Target, a GAF domain-containing protein: MNSDAILNDHMIAEATLTAHLLDVALKAGYTTDQINDLLCEIANKTAISEFWISDETGQVVYTNIPDIEFSFGTDPSGTEQAAAFAKLLTEDASVVVQPFMNRTYDHQSFKYVAVRGVDQARVVQVGISANNM

Starting antibody Fv, with heavy (HC) and light (LC) chains each numbered sequentially: VH: QVQLVQSGAEVKKPGSSVKVSCKASGGKFSDYNINWVRQAPGQGLEWMGGIILAKDITNYAQKFQGRVTITADKSTSTAYMELSSLRSEDTAVYYCARAVFRSQDGAILIKVWGQGTTVTVSS VL: QSVLTQPPSASGTPGQRVTISCSGSSSNIGRYDVNWYQQLPGTAPKLLIYDNNKRPSGVPDRFSGSKSGTSASLAISGLQSEDEADYYCAAWDDSLGNVVFGGGIKLTVL

In silico complex, binder last:
Amino acid sequence: MNSDAILNDHMIAEATLTAHLLDVALKAGYTTDQINDLLCEIANKTAISEFWISDETGQVVYTNIPDIEFSFGTDPSGTEQAAAFAKLLTEDASVVVQPFMNRTYDHQSFKYVAVRGVDQARVVQVGISANNM
Amino acid sequence: QVQLVQSGAEVKKPGSSVKVSCKASGGKFSDYNINWVRQAPGQGLEWMGGIILAKDITNYAQKFQGRVTITADKSTSTAYMELSSLRSEDTAVYYCARAVFRSQDGAILIKVWGQGTTVTVSS
Amino acid sequence: QSVLTQPPSASGTPGQRVTISCSGSSSNIGRYDVNWYQQLPGTAPKLLIYDNNKRPSGVPDRFSGSKSGTSASLAISGLQSEDEADYYCAAWDDSLGNVVFGGGIKLTVL
Repeated sequence: MNSDAILNDHMIAEATLTAHLLDVALKAGYTTDQINDLLCEIANKTAISEFWISDETGQVVYTNIPDIEFSFGTDPSGTEQAAAFAKLLTEDASVVVQPFMNRTYDHQSFKYVAVRGVDQARVVQVGISANNM
Repeated sequence: QVQLVQSGAEVKKPGSSVKVSCKASGGKFSDYNINWVRQAPGQGLEWMGGIILAKDITNYAQKFQGRVTITADKSTSTAYMELSSLRSEDTAVYYCARAVFRSQDGAILIKVWGQGTTVTVSS
Repeated sequence: QSVLTQPPSASGTPGQRVTISCSGSSSNIGRYDVNWYQQLPGTAPKLLIYDNNKRPSGVPDRFSGSKSGTSASLAISGLQSEDEADYYCAAWDDSLGNVVFGGGIKLTVL
């Protein structure tokens, strides 16, 4: 069995669980701060380093990463690394998988996988650092 | 809302070091991405590097790698930039700034600037 | 010298429209959004335009930005004497792993 395929399957499951966790948390009346705190707790206890969850416009609204003003956008043909995830907003895809890639700012290797939101159109993305492997 | 107040002007000799401070107020300092930019007299702006306080990760422009050290003290909400082995061409105004990430690969937007600290290197 | 190219100066008269250019490459402007900074004499830079064409709160709508390919433009309509400043374009450059700036353009209001 291909180890990349196994990792992809696990990360798809993690993103899918995150999408359902968000839906349940919103129905239970959790605030944005409460959701972000929950994502921080999960990231501190697991191999998932990053959560990036958008609204229907691709603007990130829930994350465990502070000081972020980031949008996936709505055009999956864009040249930015994350642009392909916008496919999830338009029914073009139900899953987007990227390989490990180096980030230009800090040179750390990250892998990102995302699924469609359950409660509304969203990118629901998880990221794993190569250092956590 | 965020305000950045820097330490006062410095006059230094070649071969010495300078350490500039940047005190933040407003917001949660431990969440900030603090960057340093300099401007030599009559010249443009030059990015030096930054620190992601939540992760304690630094990144330096290659030109300054080995000479610059960026640190922070969360208990005093103060970031620091130290430049060693000073030369006359290091004479500049040094700015701290708060930045935000605009992409997952690390592209940044510099949003809020400190007032600047003049460092003069002369013998 | 600077990674992004700007003309060194521009001028205009009150009430006129001035366009300030910025030229880069596929590793910066061609891939990343352009930001613009205004620097009044003796002061720190101030964010004027971000993400190619967006204005922060408090920036008048007579300031506008655009980007095409590897080039960007800042337009100032209804030029006023207080617009006399240095203007810098900036973008992330993925080959350098840095924010890169234009050399700055000194705008004179006559």

All structures and binding outcomes here are computed predictions, not assay results.

## Round 1

How would HC I52F+Q104P change the binder's engagement with the target?

Result: It weakens predicted engagement, so the starting design remains the baseline. HC Ile52 rests against target Tyr105, while HC Gln104, in CDR-H3, sits among target Trp52, Phe70 and Tyr112 and hydrogen-bonds to target Gln125. Proline cannot make that side-chain bond, but the variant has no reliable modelled pose to show what happens.

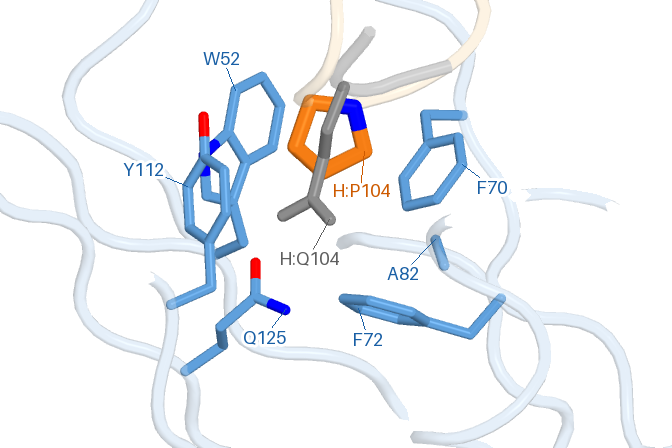
HC Q104P near target Trp52, Phe70 and Gln125, with the old side chain gray, the new one orange and target residues blue. Here and below, any dashes link polar atoms that lie close in one sampled model; the text goes by what most predictions agree on, which may be fewer bonds.

## Round 2

How would you characterise the binding outcome of HC Q104T?

Result: Severely impaired predicted binding. The variant cannot be placed with confidence. Threonine is polar but short and branched, so it probably cannot reach across the target's aromatic cluster to Gln125 as glutamine does.

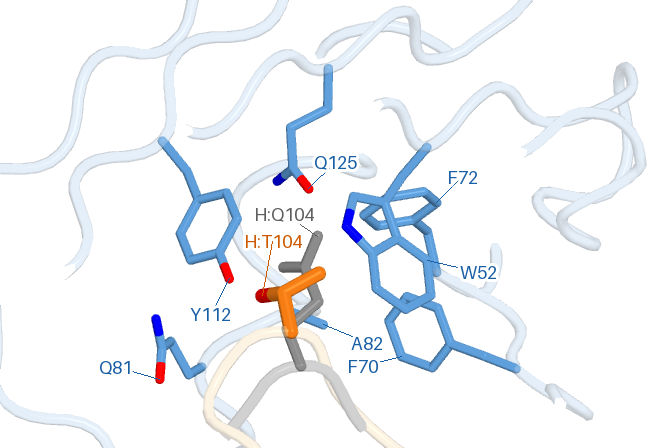
HC Q104T with target Trp52, Phe70, Tyr112 and Gln125.

## Round 3

Should I worry that HC G106A + LC R31S might wreck binding?

Result: Yes, binding is predicted to worsen. HC Gly106 only grazes target Tyr105, and LC Arg31 brushes target Thr79, Glu80 and Gln81. These faint contacts do not explain the loss, and the variant's pose is uncertain.

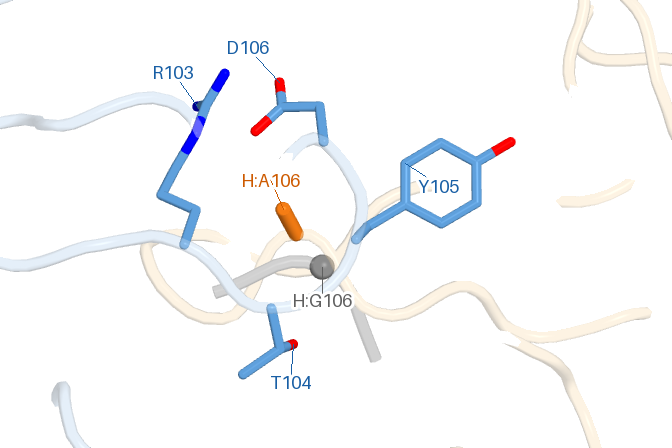
HC G106A beside target Arg103, Thr104 and Tyr105.

## Round 4

Does HC R102K+Q104P tighten or loosen the modelled complex?

Result: It loosens the modelled complex. HC Arg102 holds target Glu69 through packing, a salt bridge and a hydrogen bond to its backbone. No dependable pose emerges, but losing HC Gln104 is the likelier cause, given round 2.

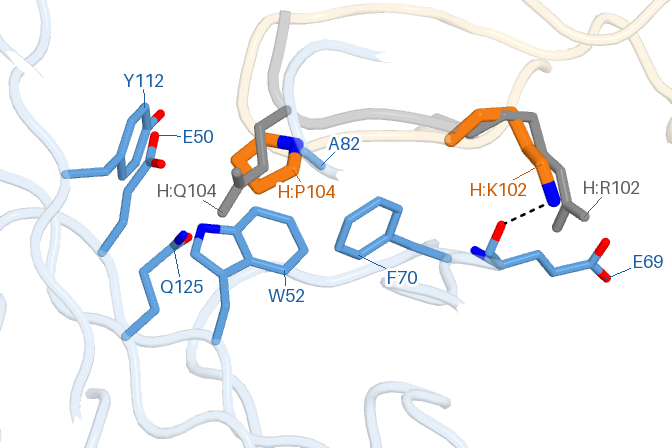
HC R102K+Q104P with target Trp52, Glu69, Phe70 and Gln125.

## Round 5

What is the call on HC G106W + LC G30Y: keep, cut or indifferent?

Result: Cut; predicted binding worsens sharply. The glycines lightly touch target Tyr105 and Thr79, respectively. Large rings may crowd the interface or distort the loops, though there is no trustworthy pose to check.

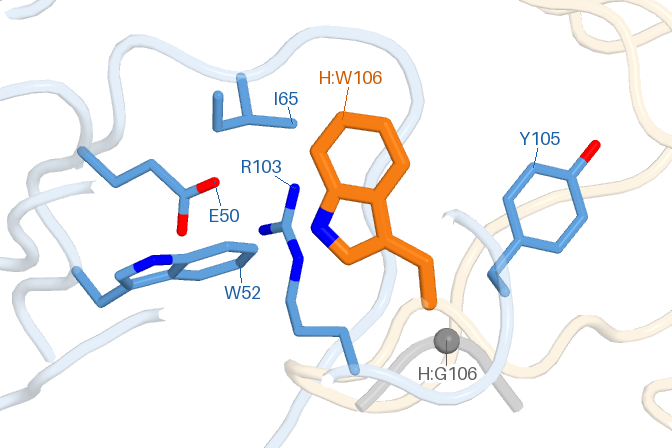
HC G106W with target Trp52, Arg103 and Tyr105.

## Round 6

How would LC D94S change engagement with the target?

Result: It strengthens predicted engagement and enters the baseline. LC Asp94, in CDR-L3, packs against target Thr104, whereas serine hardly reaches it. Elsewhere, HC Gln104 gains a hydrogen bond to target Gln81. A small neutral side chain may avoid the cost of partly burying a charge.

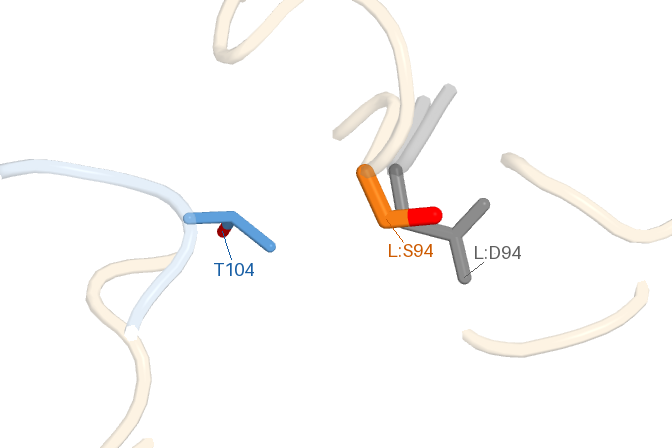
LC D94S beside target Thr104.

## Round 7

What is the binding outcome of HC Y32L+A54F?

Result: Improved predicted binding, and both mutations join the baseline. In CDR-H2, HC Ala54 touches target Pro66, while phenylalanine covers target Ile65 too. HC position 32 skims target Asp67 either way. HC Lys55 gains a hydrogen bond to target Tyr105, though HC Asn33 loses one to target Asp67. Wider hydrophobic coverage plausibly helps, but neither mutation is tested alone.

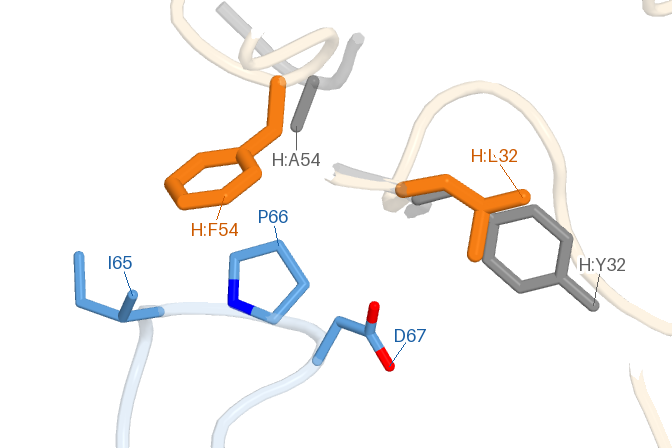
HC Y32L+A54F with target Ile65, Pro66 and Asp67.

## Round 8

Is there reason to fear that HC K55Y+G106F harms binding?

Result: Yes, binding is expected to weaken. HC Lys55 forms a salt bridge with target Glu50 and a hydrogen bond with target Tyr105. Tyrosine trades these for a hydrogen bond to that glutamate and packing against target Ile65. HC Phe106 reaches target Trp52, Arg103 and Tyr105, but HC Phe101 loses contact with that tyrosine. The lost charge pairing or the added bulk could be responsible.

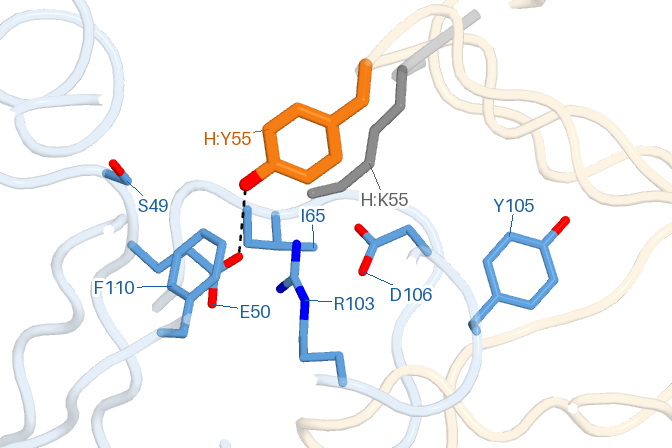
HC K55Y with target Glu50, Ile65, Arg103 and Tyr105.

## Round 9

In the model, does HC D105H + LC W92M tighten or loosen the complex?

Result: It greatly loosens the modelled complex. HC Asp105 and LC Trp92 both hydrogen-bond to target Thr104. Histidine keeps a backbone pairing there but packs against target Gln81 and Tyr112 instead; methionine keeps tryptophan's packing partners without its hydrogen bond. Thinning this polar network is a likely cost.

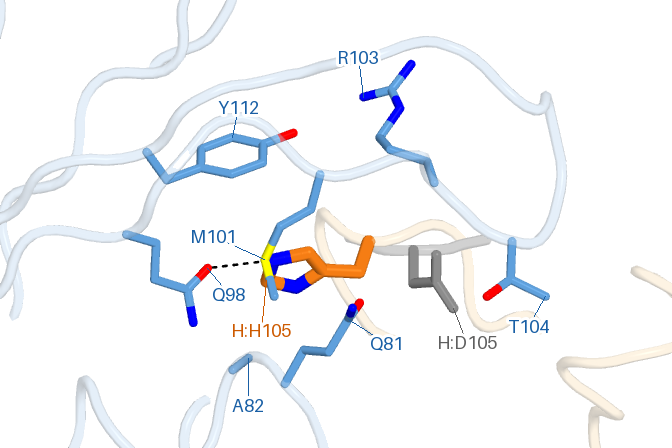
HC D105H with target Gln81, Thr104 and Tyr112.

## Round 10

Keep, cut or indifferent: where does HC R102K+A107P fall?

Result: Keep; predicted binding improves greatly, making this the baseline. HC Lys102 gives up arginine's salt bridge to target Glu69 but retains the packing and the bond to its backbone. HC Ala107 has no stable contact, and proline only grazes target Glu80 and Thr104. Between them, HC Ser103 now packs against target Phe70, and HC Gln104 and Asp105 against target Gln81. Proline may stiffen CDR-H3 in a better-fitting shape, though the credit belongs to the pair.

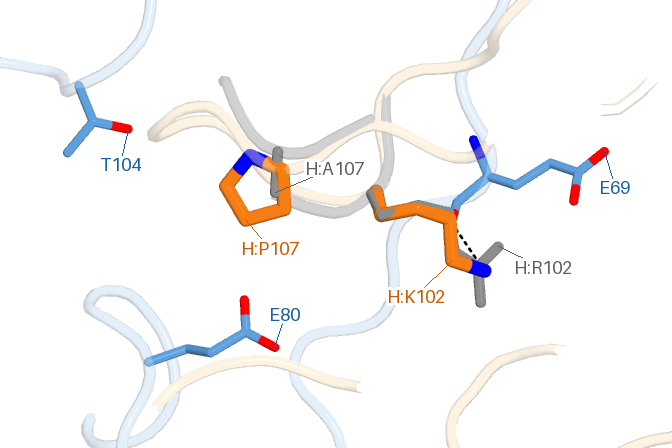
HC R102K+A107P with target Glu69, Glu80 and Thr104.

## Round 11

How would HC V100I + LC G30V alter engagement?

Result: It weakens predicted engagement. HC position 100 still lies against target Asp67 and Glu69, and LC position 30 still skims target Thr79. However, HC Lys111 loses packing with target Glu69, as does LC Arg31 with target Thr79. The larger side chains may nudge their neighbours aside.

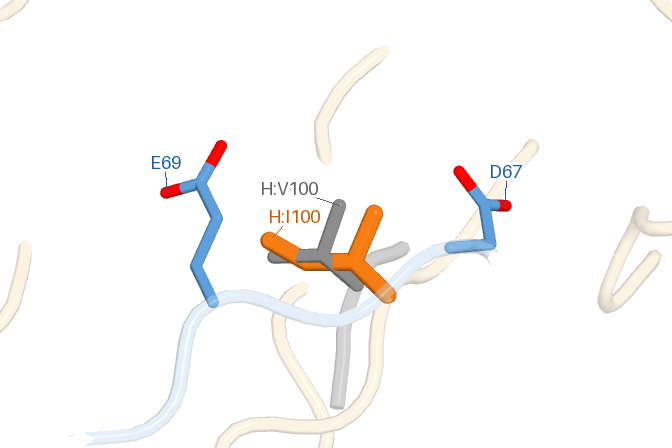
HC V100I with target Asp67 and Glu69.

## Round 12

How would you describe binding after HC D31N+P107L?

Result: Strongly impaired binding, by prediction. HC Asn31 meets target Pro66 as aspartate does, and HC Leu107, like proline, scarcely touches the target. Yet HC Ser103 and Gln104 lose their packing with target Phe70 and Gln81, respectively. This fits a loop-shaping role for proline, although the removed charge may also matter.

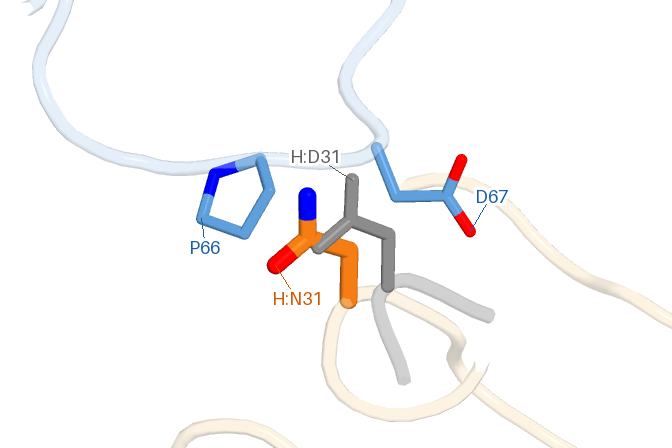
HC D31N beside target Pro66 and Asp67.

## Round 13

I'm worried HC S103M+Q104Y might wreck binding. Should I be?

Result: Yes, binding is predicted to be far worse. Methionine adds target Glu80 and Ala82 to serine's contact with target Phe70. Tyrosine retains the aromatic cluster and a bond to target Gln125 but loses target Gln81, while HC Asp105 loses part of its hold on target Thr104. The added bulk seems to cost the loop its polar fit.

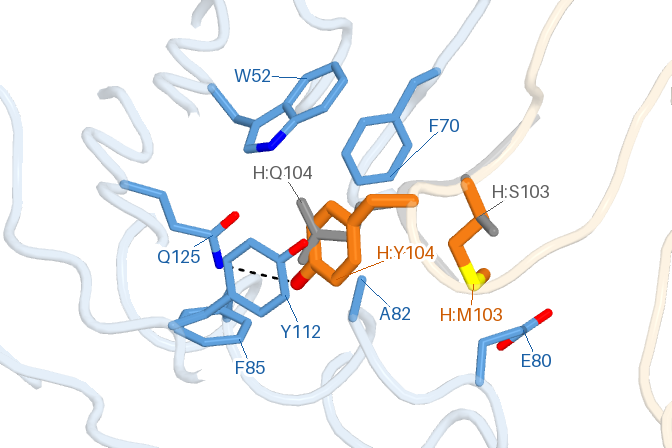
HC S103M+Q104Y with target Trp52, Phe70, Tyr112 and Gln125.

## Round 14

Is the computed complex tighter or looser with HC K102F+P107S?

Result: The computed complex is much looser. Phenylalanine loses lysine's hydrogen bond to the backbone of target Glu69 and hardly touches that residue, while serine makes no lasting contact. The packing gained in round 10 disappears, suggesting a lost anchor, a floppier loop or both.

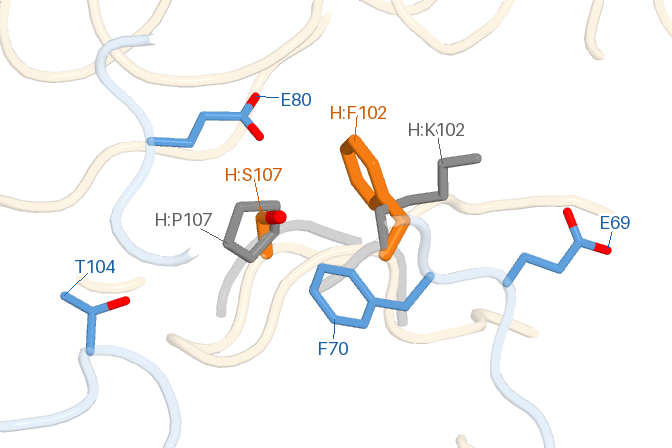
HC K102F+P107S with target Glu69, Phe70, Glu80 and Thr104.

## Round 15

Your call on HC V100S+K102R: keep, cut or indifferent?

Result: Cut; predicted binding falls steeply. Serine keeps valine's contact with target Asp67 but not Glu69. Arginine restores the salt bridge to that glutamate, while LC Arg31 loses its hold on target Thr79. An extra salt bridge evidently need not make a better design.

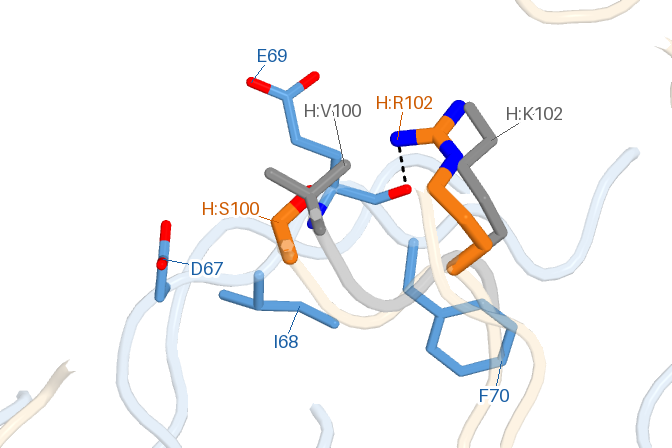
HC V100S+K102R with target Asp67 and Glu69.

## Round 16

What would HC F54Y do to engagement with the target?

Result: It leaves predicted engagement about the same, so the baseline keeps phenylalanine. Both rings cover target Ile65 and Pro66, and the hydroxyl appears to add little.

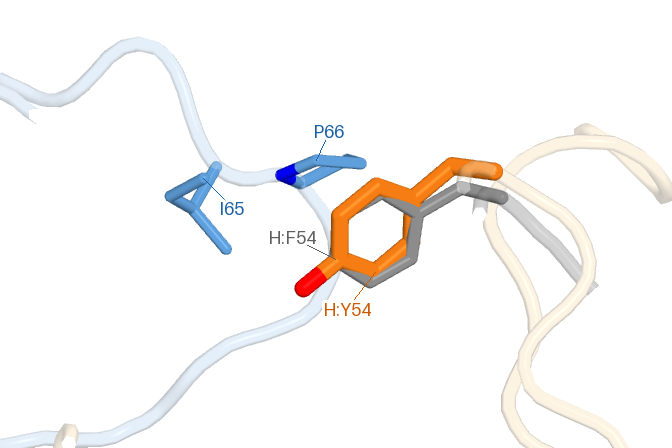
HC F54Y with target Ile65 and Pro66.

## Round 17

How would you characterise binding with HC L32I + LC G97K?

Result: Heavily impaired predicted binding. HC position 32 still just brushes target Asp67. LC Gly97 grazes target Thr104, whereas lysine packs against target His107. Despite gains elsewhere, HC Lys55 and LC Arg31 lose hydrogen bonds to target Tyr105 and Thr79, respectively. These mixed changes do not clearly explain so large a drop.

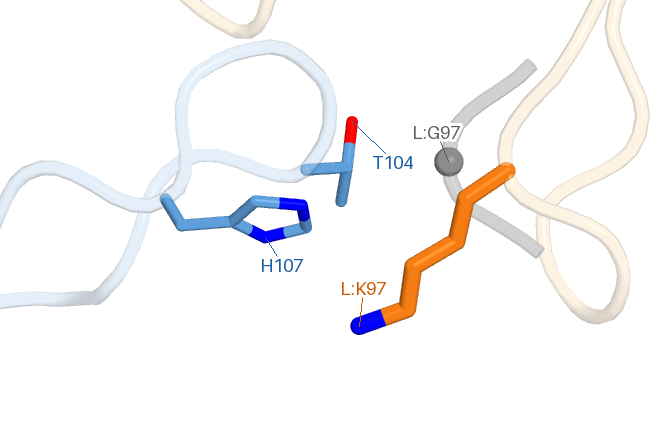
LC G97K with target Thr104 and His107.

## What the predictions favor

The best design is the round 10 baseline, carrying HC Y32L+A54F+R102K+A107P and LC D94S, and it is predicted to bind far better than the start: VH: QVQLVQSGAEVKKPGSSVKVSCKASGGKFSDLNINWVRQAPGQGLEWMGGIILFKDITNYAQKFQGRVTITADKSTSTAYMELSSLRSEDTAVYYCARAVFKSQDGPILIKVWGQGTTVTVSS VL: QSVLTQPPSASGTPGQRVTISCSGSSSNIGRYDVNWYQQLPGTAPKLLIYDNNKRPSGVPDRFSGSKSGTSASLAISGLQSEDEADYYCAAWDSSLGNVVFGGGIKLTVL

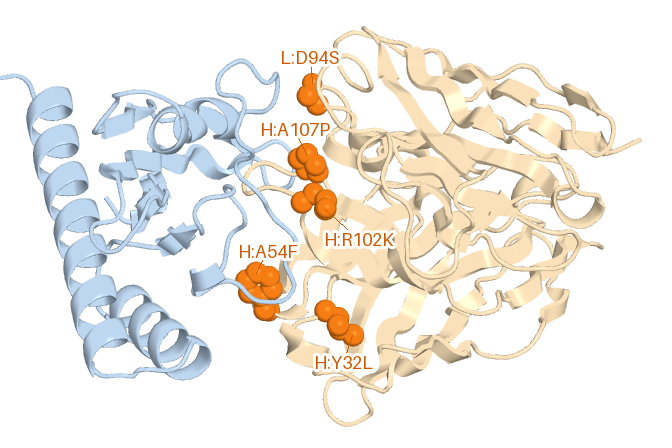
The final complex, target pale blue and binder pale orange, with side chains that differ from the start as orange spheres.

CDR-H3 carries the core of the modelled interface. The predictions favor HC Gln104, long and polar, reaching across target Trp52, Phe70 and Tyr112 to bond with target Gln81 and Gln125. They also favor hydrogen-bonding partners for target Thr104 (HC Asp105 and LC Trp92), with small, neutral LC Ser94 nearby.

The target's acidic Asp67 and Glu69 are met by basic HC Arg98, Lys102 and Lys111 and compact HC Val100, while HC Lys55 pairs with target Glu50. Either phenylalanine or tyrosine at HC 54 suits target Ile65 and Pro66, and HC Pro107 probably supports the loop's shape.

The predictions argue against replacing HC Gln104 or Pro107, stripping hydrogen bonds from target Thr104, or enlarging HC Ser103, HC Gly106, LC Gly30 or LC Gly97. Only HC 104, LC 94 and the choice of ring at HC 54 are tested singly, so the other preferences rest on paired mutations or contacts alone.